A nanobody against archaeal ribosomal protein eS24

The surface that this nanobody covered on eS24, a protein of the archaeal small ribosomal subunit, combined a beta strand, the side of a helix and the loops beside them. The strand offered backbone groups for hydrogen bonding amid many charged side chains, while the helix presented tyrosine and leucine residues.

Target sequence: MSVEKTEEKKEEKHTEEKKLRYEIVEEKRNEFFDRLEVKFIIHHELQPTPTREEVRKYFEALYNKPEGTVYVVKILSETGKGASHGLVHIYNSKDSADKYEAKHIILRNFPELKEGEQTG

Starting nanobody sequence: QVQLQESGGGLVQAGGSLRLSCAASGSLSSYALTGWYRQAPGKEREFVAGIDSAGNTNYADSVKGRFTISRDNAKNTVYLQMNSLKPEDTAVYYCAVAGRTLDVYTLEEILKSFYWGQGTQVTVSS

Predicted structure:
């Protein structure tokens, strides 16, 4: 009978992280709306499609942009492929985002704002 | 695989200027982002300036108005013009590019997916 050790873990330096691969397909600058429009693919294999918040935080970190400047416009999964296609808008400033981004996109990205919007 | 070579660092008095260059072995336009980062002794590497494939630029607050990033696609070179230098700008400056396909890591490890130059020392004396 082997002696069980109650040690929870002896080597936790490499916890299993979500492994996603982002592919930047196209970057287009839209000067009329003061934003960058980025088409991307997420390869997530056996993992669920990332949330809008996860995608926003990824692009905020990659492009060095503060919260409130990045908006996920769409994420569409490919049937049976473990991949999703998406579009984000990255604004030069929060003011430009507030000014130009469609209200329904804002509410999809920041659903906590729906309480204020629904009173109208 | 792109190889990056920084140049233009050196010793300069406060208030002076330097221009850093980063020559790439391949086409910079094939990458999503090109940028400059810096690391002072005892500090974490920090973002300084970036330019994306569409030409949009972004700067850290501490350098806005003093530093200018630019790119010459014909020469596959990115530049950082540093004006009004301060002693706190003293650091090793690194050129970096982000590929269009990035094997994903945690948010803390995004920089590990970049391709990096060897760095060039900038020292600003008072």
């Amino acid at each position: 009978m082997s002696v069980e050790k109650t040690e929870e873990k002896k080597e936790e330096k490499h916890t299993e992280e979500k492994k996603l691969r982002y592919e930047i397909v196209e970057e287009k600058r839209n000067e009329f709306f003061d934003r960058l429009e980025v088409k991307f693919i997420i390869h997530h294999e056996l993992q669920p499609t990332p949330t809008r918040e996860e995608v926003r935080k990824y692009f905020e970190a990659l492009y060095n942009k503060p919260e409130g400047t990045v908006y996920v416009v769409k994420i569409l999964s490919e049937t049976g492929k473990g991949a999703s296609h998406g579009l984000v808008h990255i604004y030069n400033s929060k003011d430009s985002a507030d000014k130009y981004e469609a209200k329904h996109i804002i509410l999809r990205n920041f659903p906590e704002l729906k309480e204020g919007e629904q009173t109208g | 695989q792109v190889q990056l070579q920084e140049s233009g660092g050196g010793l300069v008095q406060a208030g002076g200027s330097l221009r850093l260059s980063c020559a790439a072995s391949g086409s910079l336009s094939s990458y999503a982002l090109t940028g400059w980062y810096r690391q002072a002794p005892g500090k974490e590497r920090e973002f300084v300036a970036g330019i994306d494939s569409a030409g949009n630029t972004n700067y850290a607050d501490s350098v806005k108005g003093r530093f200018t990033i630019s790119r010459d696609n014909a020469k596959n070179t990115v530049y950082l013009q540093m004006n009004s230098l301060k002693p706190e700008d003293t650091a090793v400056y690194y050129c970096a590019v982000a590929g269009r396909t990035l094997d994903v890591y945690t948010l803390e490890e995004i920089l590990k997916s970049f391709y990096w130059g060897q760095g060039t020392q900038v020292t600003v004396s008072s």

All structures and binding outcomes here were computed, and none was measured. Residues are numbered sequentially along each chain, without an antibody numbering scheme.

In the starting model, the binder's third complementarity-determining region (CDR3) ran along the strand, with Arg100, Leu102 and Val104 pairing backbone to backbone with target Ile24, Tyr22 and Leu20. Binder Leu33, Leu102, Ile110 and Phe114 gathered around target Leu62 on the helix. CDR2 reached target Glu27 and Arg29, and the framework met target Asn64. Each variant was made from the best design so far, called the reference, and compared with it.

The R100Y variant was predicted to have reduced affinity and was set aside. Like the arginine it replaced in CDR3, Tyr100 paired with the backbone of target Ile24 and lay against that residue. Elsewhere, binder Ala32 lost contact with Ile24, and binder Asp52 with target Leu36. Removing a positive charge beside an acidic stretch of the strand may also have been costly.

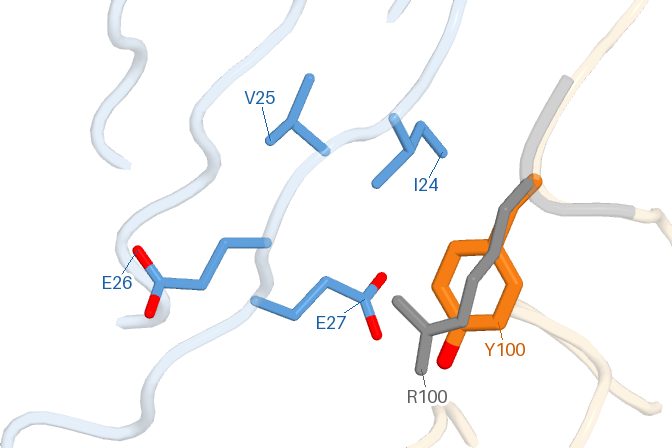
R100Y is shown with the old side chain in gray, the new one in orange, and target Ile24, Val25, Glu26 and Glu27 in blue. These views use one predicted model apiece and draw its polar contacts as dashes; only those that persist from model to model count as bonds in the text.

Through A54Q+D103K the binder was modified in CDR2 and CDR3, and its predicted affinity fell. Where Ala54 had touched target Arg29, Gln54 spread across Glu27, Lys28, Arg29 and Leu36 and hydrogen bonded to the Glu27 backbone. Binder residue 103 only grazed target Leu20 and Arg21 before and after, and binder Ala32 lost its contact with Ile24. A lysine near target Arg21 may have been repelled, but neither mutation was tested alone. Both were dropped despite the added contacts.

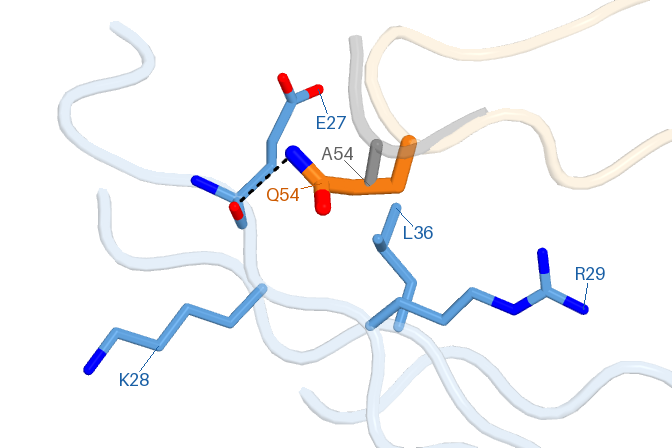
A54Q is shown with target Glu27, Lys28, Arg29 and Leu36.

The binder was changed by L33D+V104W, and what followed was a large impairment of predicted binding. The variant could not be placed reliably on the target. In the reference, CDR1 Leu33 had rested on target Leu62 and Tyr63, and Val104 had paired with the Leu20 backbone. A charge against a hydrophobic patch or a bulky ring beside the strand could each have been responsible, and neither was kept.

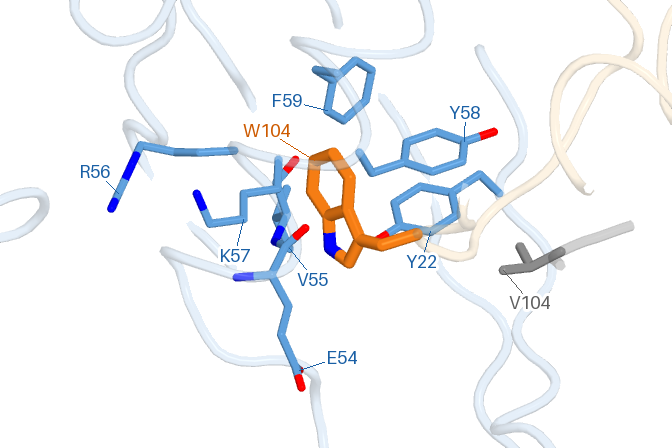
V104W, with the variant overlaid on the reference pose, is shown with target Tyr22 and the stretch from Glu54 to Phe59.

The computed effect of N58G on binding was strongly detrimental. Asn58, in CDR2, had hydrogen bonded to the backbone of target Tyr63 and Asn64 and leaned on Lys65, whereas the variant gave no trustworthy model of the complex. Glycine has no side chain to make such contacts and loosens the backbone, so the mutation probably removed an anchor. Asn58 stayed.

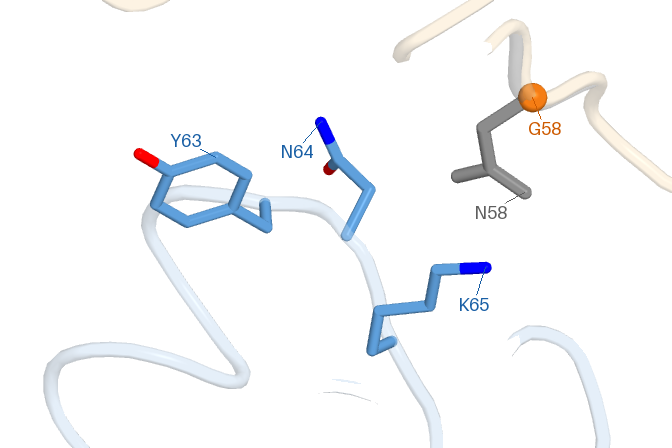
N58G, with the variant overlaid on the reference pose, is shown with target Tyr63, Asn64 and Lys65.

The L111K variant was predicted to bind the target more tightly than the reference did, and it became the new reference. Leu111, in CDR3, had made no consistent contact, but Lys111 hydrogen bonded to the backbone of target Ala61. A long side chain ending in an amine is well suited to reaching a carbonyl near the end of a helix. That gain apparently outweighed the loss of contacts from binder Ala32 to target Ile24 and from binder Ile110 to Ala61.

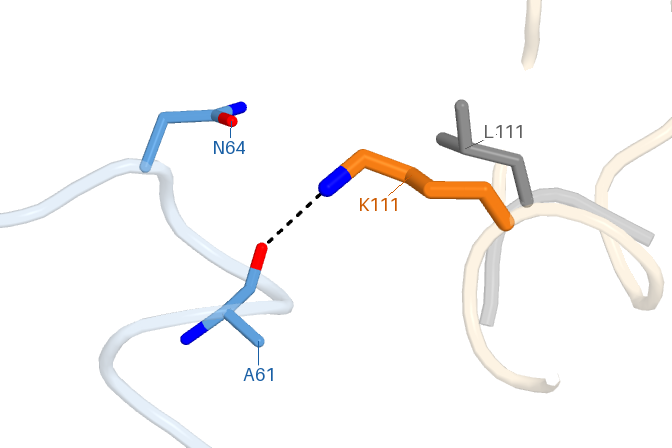
L111K is shown with target Ala61 and Asn64.

When A32I+V104I was applied, binding was expected to strengthen, and both mutations were carried forward. In CDR1, Ala32 had only brushed target Ile24 and Glu27, while the larger Ile32 settled against Ile24. Ile104 kept the valine's backbone bond to target Leu20 and its contacts with Tyr22 and Tyr58. Binder Arg100 gained a hydrogen bond to the Ile24 backbone, and binder Tyr105 lost contact with target Lys18. Better hydrophobic filling was a plausible cause, although the credit could not be divided between the mutations.

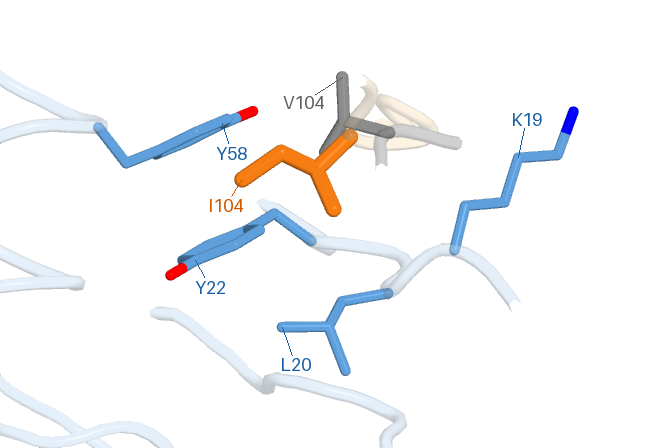
V104I is shown with target Lys19, Leu20, Tyr22 and Tyr58.

For the modelled complex, D103E was a sharply affinity-reducing change and was discarded. Binder Asp103 had lain against target Lys19 and formed a salt bridge with it, but with glutamate no dependable binding arrangement emerged. Since the charge was the same, the longer side chain may have fitted this strand-pairing part of CDR3 less well.

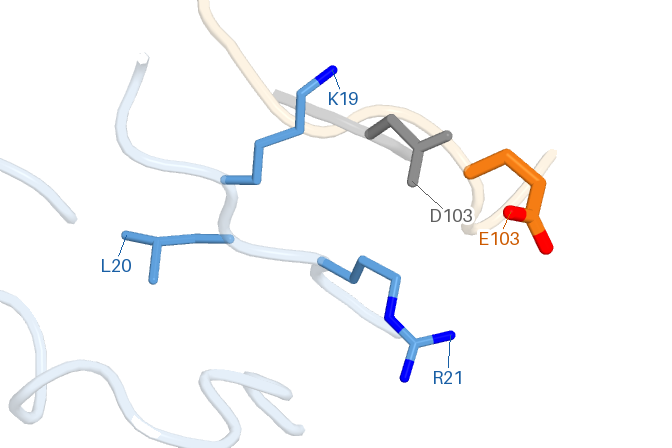
D103E is shown with target Lys19, Leu20 and Arg21.

With Y105F+F114W the binder was modified at two aromatic CDR3 positions, and its predicted affinity fell steeply. Tyr105 had rested against target Lys19, whereas Phe105 found no lasting contact, and binder Asp103 also stopped packing against Lys19. Trp114 touched target Leu62 as Phe114 had. The missing hydroxyl or the larger ring might have been at fault, and both original residues were retained.

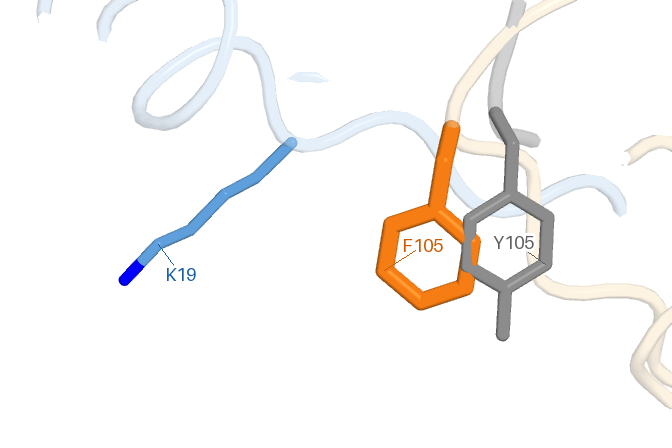
Y105F is shown with target Lys19.

The binder was changed by A54V, and an enhancement of predicted binding followed, making this variant the reference. Val54 kept the alanine's contact with target Arg29 and also reached Leu36. Nearby in CDR2, Asn56 gained a hydrogen bond to target Asn92, while binder Asp103 lost its packing against Lys19. A small branched hydrophobic residue seemed to suit the space between a leucine and the aliphatic stem of an arginine.

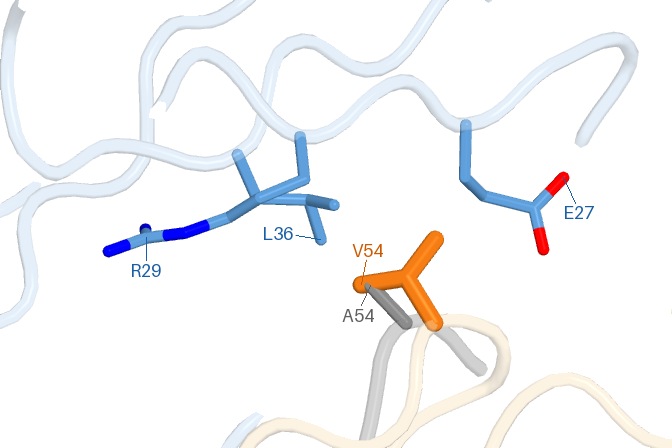
A54V is shown with target Glu27, Arg29 and Leu36.

The effect of D52T+S113K on predicted binding was highly detrimental, and the pair was rejected. In CDR2, Asp52 had only skimmed target Leu36 and Tyr63, and Thr52 made fuller contact with Tyr63. CDR3 residue 113 had no stable partner as either serine or lysine. Binder Asn56 traded its bond to target Asn92 for contact with Leu36, Val54 left target Arg29, and Arg100 lost its added bond to the Ile24 backbone. These shifts suggested a wider disturbance that could not be assigned to either mutation.

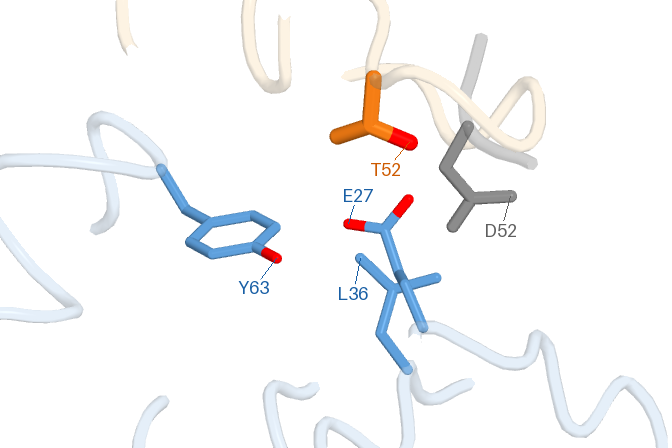
D52T is shown with target Glu27, Leu36 and Tyr63.

The S53K variant was modelled as binding far less tightly than the reference. Ser53, in CDR2, had hydrogen bonded to target Glu27, while Lys53 merely lay against it, with no salt bridge. Opposite charges help most when geometry lets them meet, and here the short hydroxyl was apparently better placed. The serine was kept.

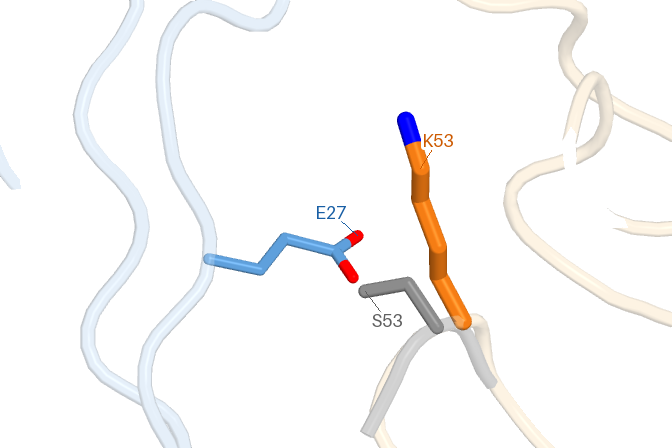
S53K is shown with target Glu27.

When T106S was applied, binding was expected to persist about unchanged, so the reference stood. Neither threonine nor serine at this CDR3 position held a regular contact with the target, although Thr106 had touched target Glu17 in the starting model. The lost methyl group probably contributed little.

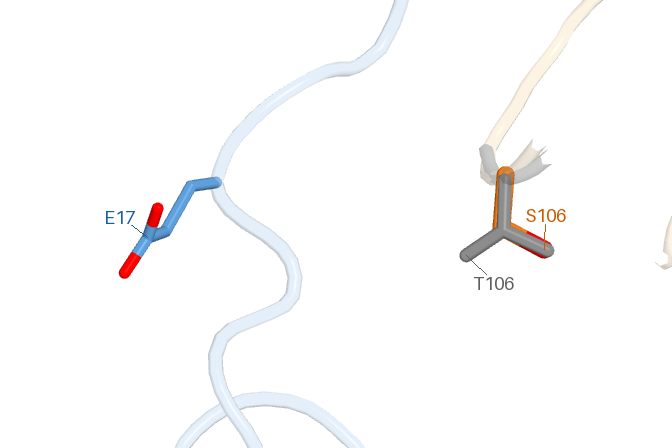
T106S is shown with target Glu17.

In the prediction, T34M+D103E was an affinity-reducing change, and it was not adopted. CDR1 residue 34 had no persistent target contact before or after. Glu103 lay against target Arg21, as Asp103 did in this reference, and binder Val54 lost contact with target Arg29. The local contacts did not explain the decline, though its direction agreed with the earlier result for D103E alone.

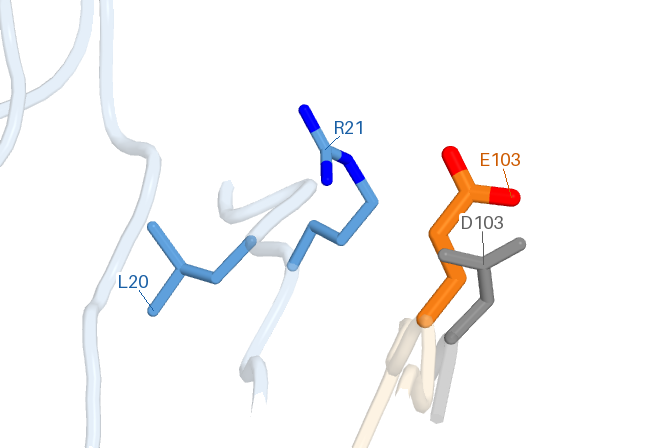
D103E is shown with target Leu20 and Arg21.

Through S53I the binder was again modified in CDR2, and its computed affinity fell. Ile53 touched target Glu27, but its hydrocarbon side chain could not replace the serine's hydrogen bond. Lysine and isoleucine had now both lost that bond and both fared worse, which supported the inference that it mattered. Ser53 remained.

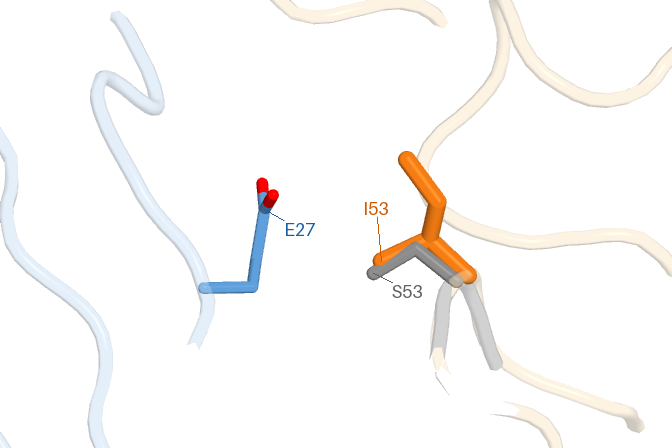
S53I is shown with target Glu27.

The binder was changed by S30R+D103E, and the result was impaired binding in the prediction. CDR1 residue 30 engaged the target steadily in neither form. Glu103 kept the contact with target Arg21 and added packing and a salt bridge with Lys19, but binder Lys111 lost its bond to the Ala61 backbone. A new salt bridge was thus no guarantee of a better interface overall, and the pair was left behind.

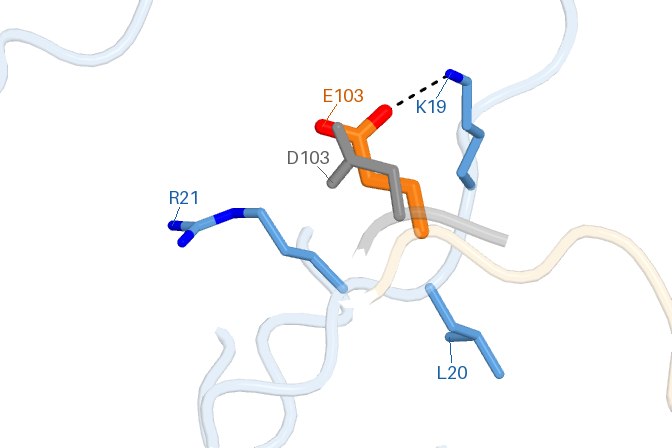
D103E is shown beside target Lys19, Leu20 and Arg21.

The predicted effect of L102M on binding was essentially neutral, and the leucine was retained. Met102 preserved both the backbone pairing with target Tyr22 and the contact with Leu62, while binder Tyr105 gained contact with target Lys18. This CDR3 position appeared to tolerate another hydrophobic side chain of similar size.

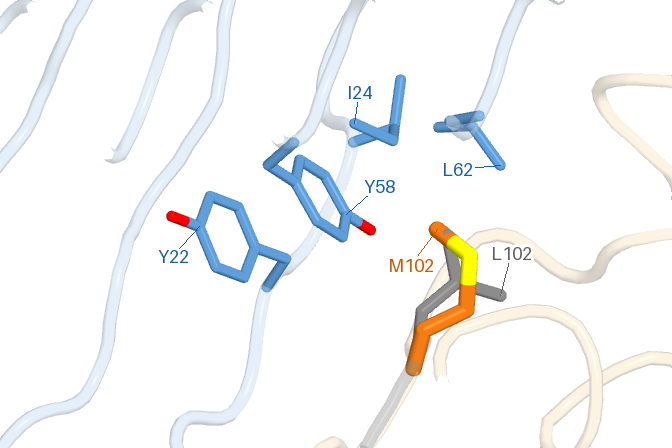
L102M is shown with target Tyr22, Ile24, Tyr58 and Leu62.

The I104Y variant was predicted to bind about as tightly as the reference and did not replace it. Binder Ile104 had paired with the backbone of target Leu20 and touched Tyr22 and Tyr58. Tyr104 lost the backbone bond and the Tyr22 contact, lying instead against Leu20 and Tyr58. Packing by the larger ring may have offset those losses.

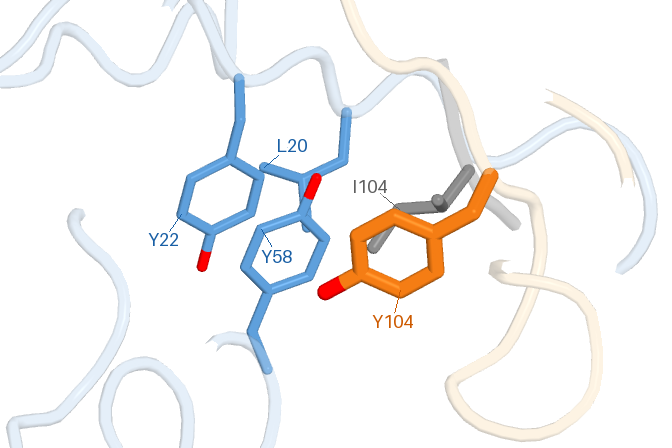
I104Y is shown with target Leu20, Tyr22 and Tyr58.

The best design overall carried A32I+A54V+V104I+L111K. It was predicted to bind far better than the starting nanobody, and its interface was modelled with confidence.

Final nanobody sequence: QVQLQESGGGLVQAGGSLRLSCAASGSLSSYILTGWYRQAPGKEREFVAGIDSVGNTNYADSVKGRFTISRDNAKNTVYLQMNSLKPEDTAVYYCAVAGRTLDIYTLEEIKKSFYWGQGTQVTVSS

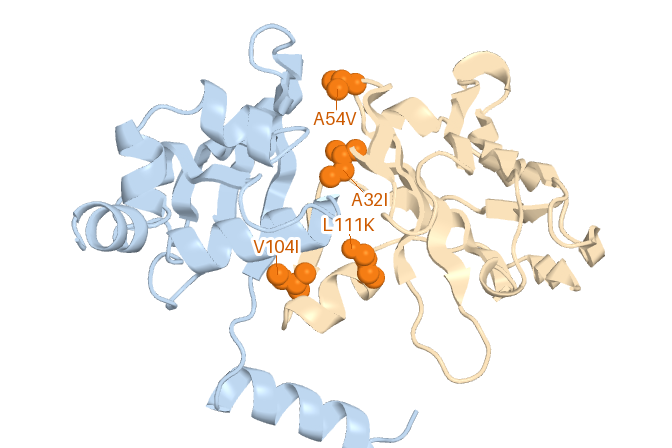
The whole final complex is shown with the target in pale blue, the binder in pale orange, and the side chains that differ from the start as orange spheres.

Taken together, the predictions favored a binder whose CDR3 paired with the target strand through the backbone at positions 100, 102 and 104. Arginine was preferred to tyrosine at 100, and in the final model it formed a salt bridge with target Glu27. Leucine or methionine served at 102, and isoleucine or tyrosine at 104. Hydrophobic binder residues Leu33, Leu107, Ile110 and Phe114 covered the helix around target Tyr58 and Leu62. Modest hydrophobic enlargement was favored in Val54, against target Arg29 and Leu36, and in Ile32 and Ile104 as a pair.

Around this core, the predictions favored well-placed hydrogen bonding groups on the binder: serine at 53 for target Glu27, asparagine at 58 for the backbone of Tyr63 and Asn64, and lysine at 111 for the backbone of Ala61. They argued against lysine or isoleucine at 53, glycine at 58, and lengthening Asp103 to glutamate. With less certainty, because these mutations came only in pairs, they also argued against a charge at 33, tryptophan at 104 or 114, threonine at 52, lysine at 103 or 113, and removing the hydroxyl of Tyr105.